# A helical minibinder against Gp1.8

The target was Gp1.8, or possibly one domain of it. Its site combined nonpolar strand residues with flanking helices and loops that offered backbone groups and a few polar side chains.

Target sequence: MSELSLYAIIPVGHEIHTCIVPAPSRQEAKSIATEKKDTIKTLVEGGCVLRCIDLSVALLTQGYNIEVTRVGMYH

The binder had 75 residues and approached the site mainly with its first two helices.

Starting sequence: MSPEEAVYRLIDIFVNRMKNLRERGASKEEVERIAKLLKNMLKNVDLMPKEEQRRILRHYNRLFGKEMRAYRASQ

Predicted structure:
């Protein structure tokens, strides 16, 4: 199974550093973000929790209410 | 939906959010925060195939450029 989805990886408390990652699964998306993005890696090492949203699914059903766009509004 | 389609939809949602903020008279800082988040997220499309990256950038430049011109005209 190699079908890809697009994931948003959201560092809780540091949401400006949200990144998008094409990956076959949620777990792989988190791994890729942590391995490839130094900012994400540093945050996780400091104890930051990562939220993960499957944008390929969420965008079909949520429109303007997805968590990623709402994060920009809170600050 | 495919990763590329998800990115197109994400761009549309963010630009529409910027338009809504402009129409409500939101501050420049609020609009720029949404713009910055989108730009940061799109830096990570470098994990996608090059042709998809090119199409995404073209879509982004068209829509984001149009909204930024409208925003500056409203100031």
């Amino acid at each position: 199974m190699s079908e890809l989805s697009l994931y948003a990886i959201i560092p809780v408390g540091h949401e400006i550093h949200t990144c998008i990652v094409p990956a076959p699964s949620r777990q792989e998306a988190k791994s890729i973000a942590t391995e490839k993005k130094d900012t994400i890696k540093t945050l996780v090492e400091g104890g930051c929790v990562l939220r993960c949203i499957d944008l390929s699914v969420a965008l079909l059903t949520q429109g303007y209410n997805i968590e990623v766009t709402r994060v920009g509004m809170y600050h | 939906m495919s990763p590329e389609e998800a990115v197109y939809r994400l761009i549309d949602i963010f630009v529409n959010r910027m338009k809504n903020l402009r129409e409500r008279g939101a501050s420049k800082e609020e609009v720029e925060r949404i713009a910055k988040l989108l730009k940061n997220m799109l830096k990570n499309v470098d994990l996608m195939p090059k042709e998809e990256q090119r199409r995404i950038l073209r879509h982004y430049n068209r829509l984001f450029g149009k909204e930024m011109r409208a925003y500056r005209a409203s100031q």

Every structure and outcome here reflects a prediction of the interface, not a laboratory measurement. Each step modified the incumbent, the best design up to that point, and was compared with it.

## Helix 1 and its neighbours on helix 2

Step 1 replaced R with N at position 9. Seemingly, the variant's predicted affinity was lower than the starting design's. Binder R9, on helix 1, had lain against target L59 and hydrogen-bonded to its backbone. The variant could not be placed reliably, but asparagine was plausibly too short to do either job.

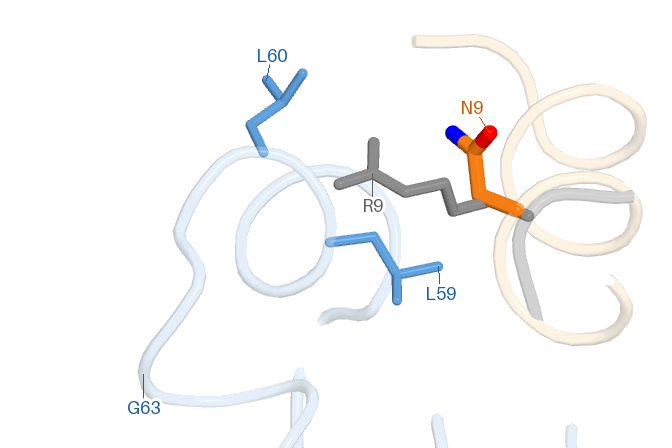
R to N at position 9, with the old side chain gray, the new one orange, and target L59, L60 and G63 blue. Each close-up shows one of several predicted models, with close polar atoms joined by dashes; some don't hold up in repeat predictions, and the text doesn't count them.

Step 2 combined A to Q at position 6 with I to V at position 34. Against the incumbent, the pair likely lost on predicted binding. Binder A6 had touched target L6, while I34, on helix 2, had rested on target G72 and M73. No dependable arrangement emerged, and neither replacement could be blamed alone.

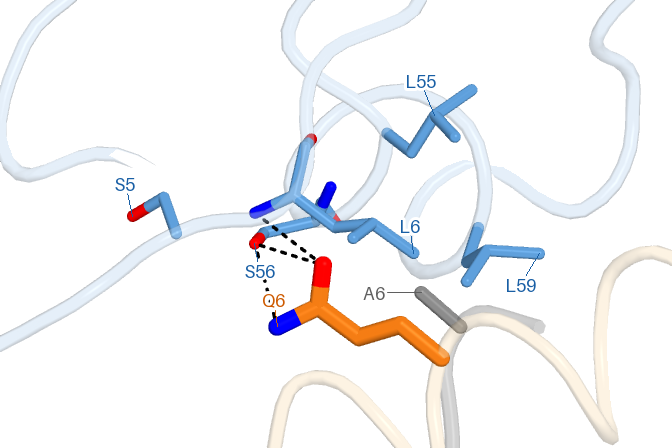
A to Q at position 6, beside target L6, S56 and L59.

Step 3 made R to M at position 9 and N to G at position 40, and modelled binding was impaired. The new side chains could not supply the hydrogen bonds from binder R9 and N40 to the backbones of target L59 and I16, respectively. Either loss might have mattered, though the variant's geometry was uncertain.

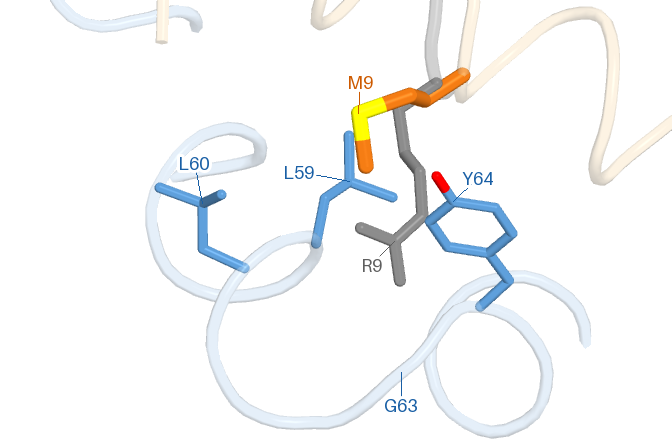
R to M at position 9, near target L59, L60 and Y64.

Step 4 paired F to M at position 14 with I to V at position 34. Predicted affinity appeared higher, and both were carried forward. Binder F14 had contacted target V68 and T69, whereas M14 kept only T69. Binder V34 kept target G72 but released M73, and binder L37 gained target V71. The slimmer side chains may have let the helices settle differently against this stretch, but their separate contributions were unknown.

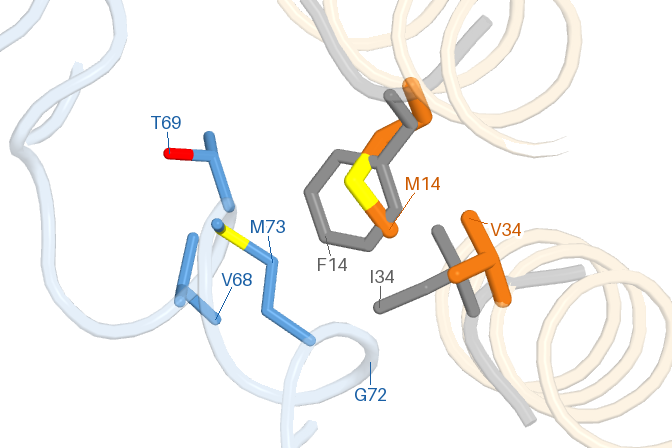
F to M at position 14 and I to V at position 34, with target V68, T69, G72 and M73.

## Facing the target's strands

Step 5 changed N to E at position 44, which likely lost heavily to the incumbent on computed binding. Binder N44, on helix 2, had sat against target C19 and K37. Glutamate might have been expected to pair with that lysine, yet no credible docking resulted. Perhaps the space beside the strand could not take a longer, charged side chain.

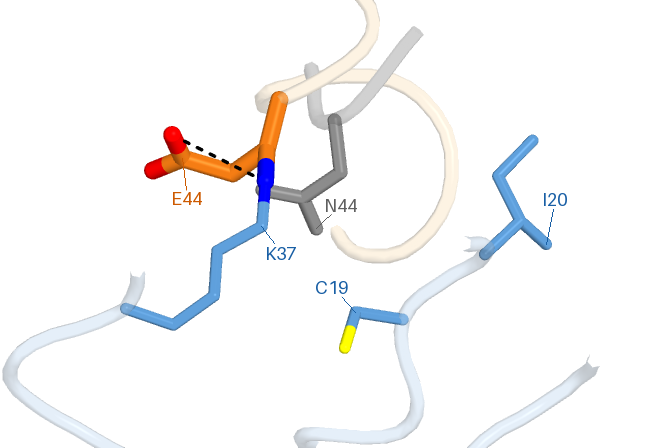
N to E at position 44, beside target C19, I20 and K37.

Step 6 made V to T at position 7. Modelled binding improved, and the variant became the incumbent. Binder V7 had leaned on target L6, while threonine, similar in shape but bearing a hydroxyl, only grazed target L6 and I20. These contacts did not explain the gain.

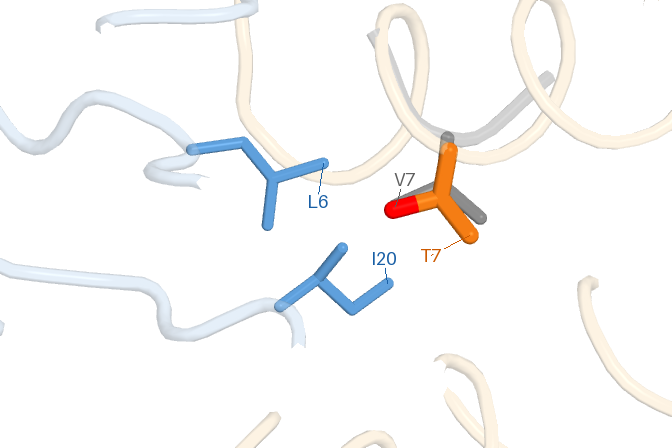
V to T at position 7, with target L6 and I20.

Step 7 changed M to Q at position 41, and predicted affinity seemed far lower. Binder M41 had nestled against target T18 and I20. The variant's placement was unresolved, but since glutamine has a similar reach, the likely problem was a polar amide in a spot suited to nonpolar packing.

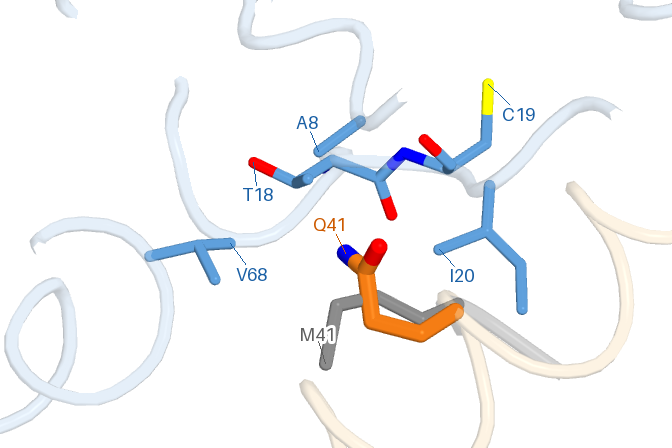
M to Q at position 41, overlaid on the earlier pose near target T18, I20 and V68.

Step 8 combined L to Q at position 10 with M to W at position 41. The pair likely lost by a wide margin on predicted binding. Both original residues had contacted target I20, so this put polarity on one side of that isoleucine and a bulky ring on another. Without a trustworthy structure or either replacement alone, the effects were inseparable.

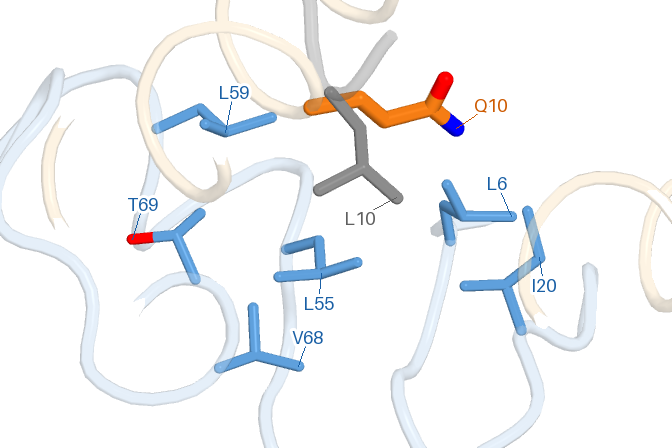
L to Q at position 10, overlaid on the earlier pose near target L6, I20 and V68.

Step 9 made A to L at position 6, and the model indicated impaired binding. The new leucine kept target L6 and added S56, and binder M41 gained target V68. However, binder M1 lost its backbone hydrogen bond to target S56 and its packing against S56 and L59. The extra bulk apparently displaced the binder's own N terminus.

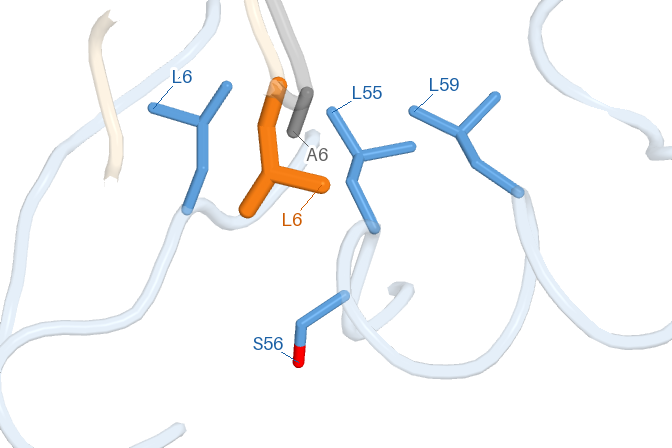
A to L at position 6, with target L6, S56 and L59.

Step 10 joined A to L at position 6 with N to I at position 44. Computed affinity looked far lower than the incumbent's, and the binding mode was unclear. By then binder N44 hydrogen-bonded to target K37 and the I20 backbone, which isoleucine's side chain could not do. The fall exceeded that for the leucine alone, suggesting that a branched group fitted poorly at 44.

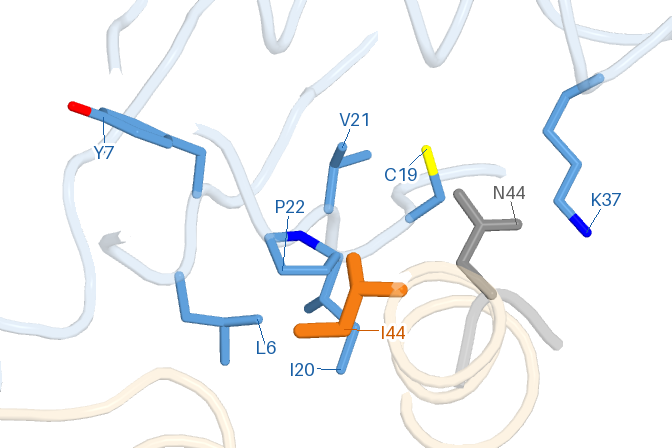
N to I at position 44, overlaid on the earlier pose near target C19, I20 and K37.

Step 11 changed N to G at position 44. It likely won by a large margin on predicted binding and was retained. Glycine gave up asparagine's hydrogen bonds and merely brushed target C19, I20, P22 and K37. In exchange, the backbone of binder M41 hydrogen-bonded to the backbones of target T18 and I20, and binder L47 gained target K37, although binder L10 lost target I20. Removing the side chain probably let helix 2 approach the strand, which also fitted the results with glutamate and isoleucine.

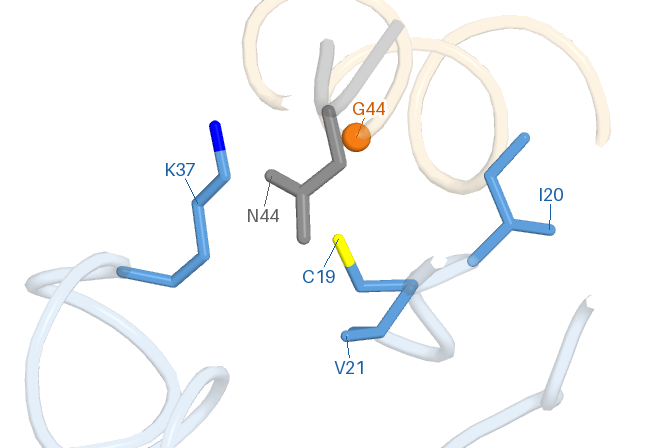
N to G at position 44, with target C19, I20, V21 and K37.

## The strand edge and the flanking loops

Step 12 made N to Y at position 40 and M to L at position 41. Modelled binding was severely impaired, with no well-defined complex. Tyrosine removed the amide that had bonded to the target I16 backbone. Leucine stayed nonpolar, but its branching may have fitted target T18, I20 and V68 less well than flexible methionine. Either could have been responsible.

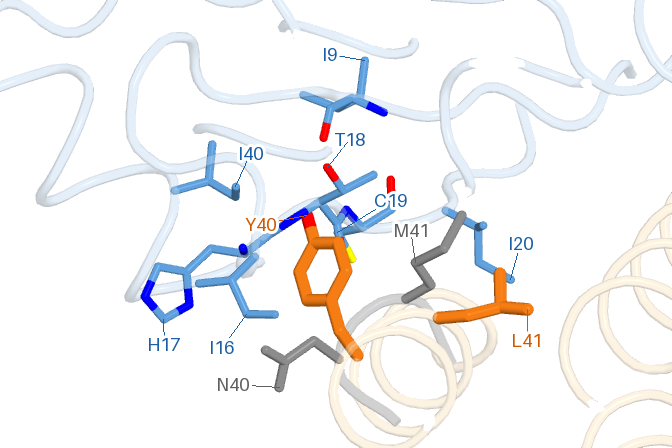
N to Y at position 40 and M to L at position 41, overlaid on the earlier pose near target I16, T18 and I20.

Step 13 paired I to Q at position 13 with M to R at position 41. Seemingly, predicted affinity was much lower. Binder I13 had packed against target Y64 and T69, so both replacements put polar groups where nonpolar ones had made contact. Burying a charge at 41 was a plausible cost, though the structure was too uncertain to show it.

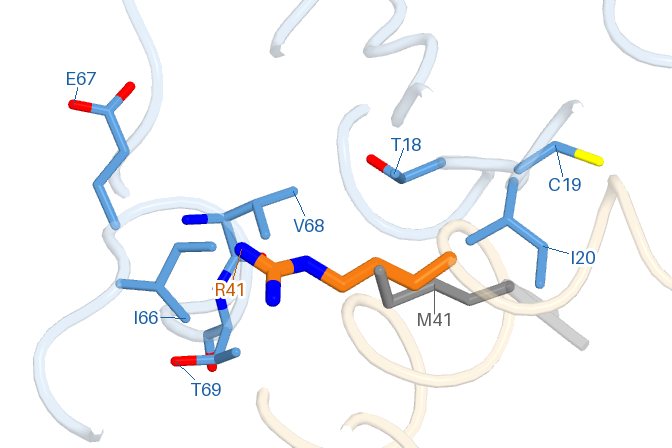
M to R at position 41, overlaid on the earlier pose near target T18, I20 and V68.

Step 14 combined L to F at position 37 with L to I at position 47, and likely lost to the incumbent on computed binding. Binder F37 kept target I16 and traded V71 for E15, T18 and V68. Binder I47 held only target P22, where leucine had also reached V21, K36 and K37. Binder M41 lost its backbone bond to target T18 as well, so the ring's wider reach apparently did not compensate.

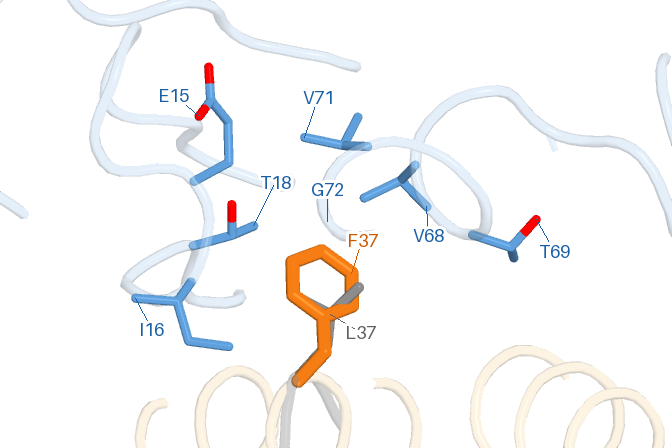
L to F at position 37, with target E15, I16, T18 and V68.

Step 15 made M to E at position 14. Modelled binding was essentially unaltered, and methionine stayed. Packing against target T69 gave way to a hydrogen bond with target Y64, seemingly an even trade at a spot with polar partners available.

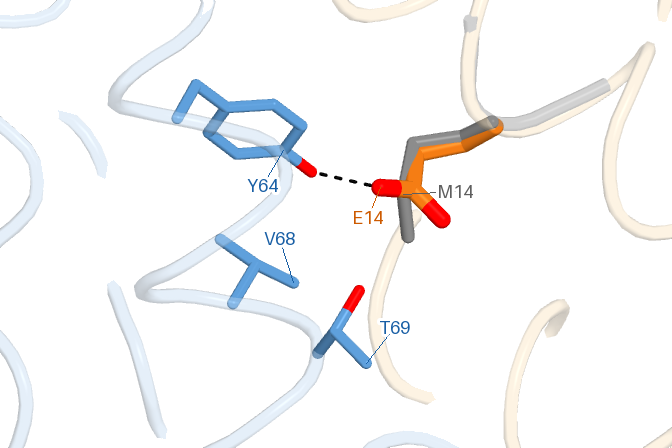
M to E at position 14, with target Y64, V68 and T69.

Step 16 joined R to A at position 9 with M to S at position 41. Predicted affinity appeared far lower, and no convincing fit was found. Binder R9 by then only skimmed target L59, so suspicion fell on serine, too short to cover target T18, I20 and V68, although it was not tested alone.

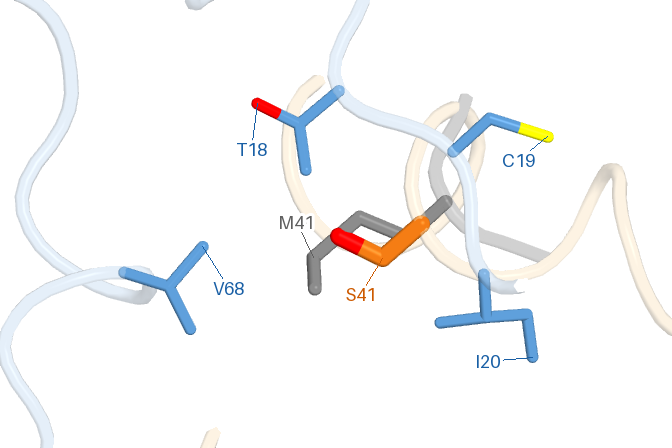
M to S at position 41, overlaid on the earlier pose near target T18, I20 and V68.

## The whole interface

The best design came from step 11 and was predicted to bind far better than the start. It carried V to T at position 7, F to M at position 14, I to V at position 34 and N to G at position 44.

Final sequence: MSPEEATYRLIDIMVNRMKNLRERGASKEEVERVAKLLKNMLKGVDLMPKEEQRRILRHYNRLFGKEMRAYRASQ

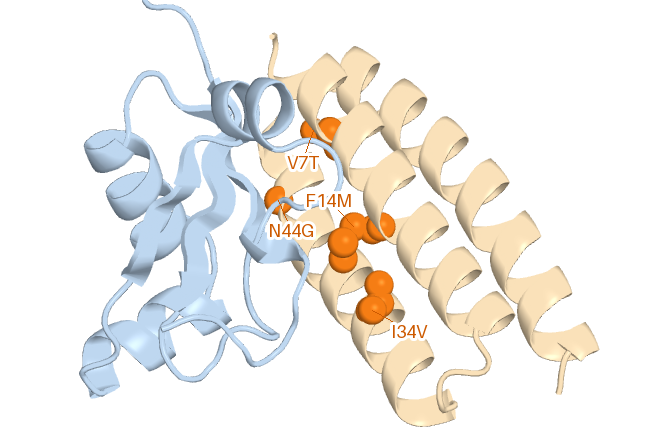
The final complex, with the target pale blue, the binder pale orange and the side chains that differ from the start as orange spheres.

Above all, the predictions favored a close fit between helix 2 and the target's T18 to P22 stretch. That meant glycine at binder position 44 and flexible, nonpolar methionine at 41, with its backbone bonded to the target's. Around them, binder L37 and L47 supplied packing, N40 bonded to the target I16 backbone, and D46 formed a salt bridge with target K37.

Elsewhere, the favored design kept a small alanine at 6, leaving binder M1 against the target's S56 to L60 helix, and threonine at 7. Nonpolar I13 and hydrogen-bonding R17 of the binder engaged target Y64 and T69, while position 14 accepted methionine or glutamate. The predictions argued against bulk at 6 or 44, asparagine in place of arginine at 9, and giving up methionine at 41. Every variant lacking that methionine fared far worse, although only glutamine was tried there in isolation.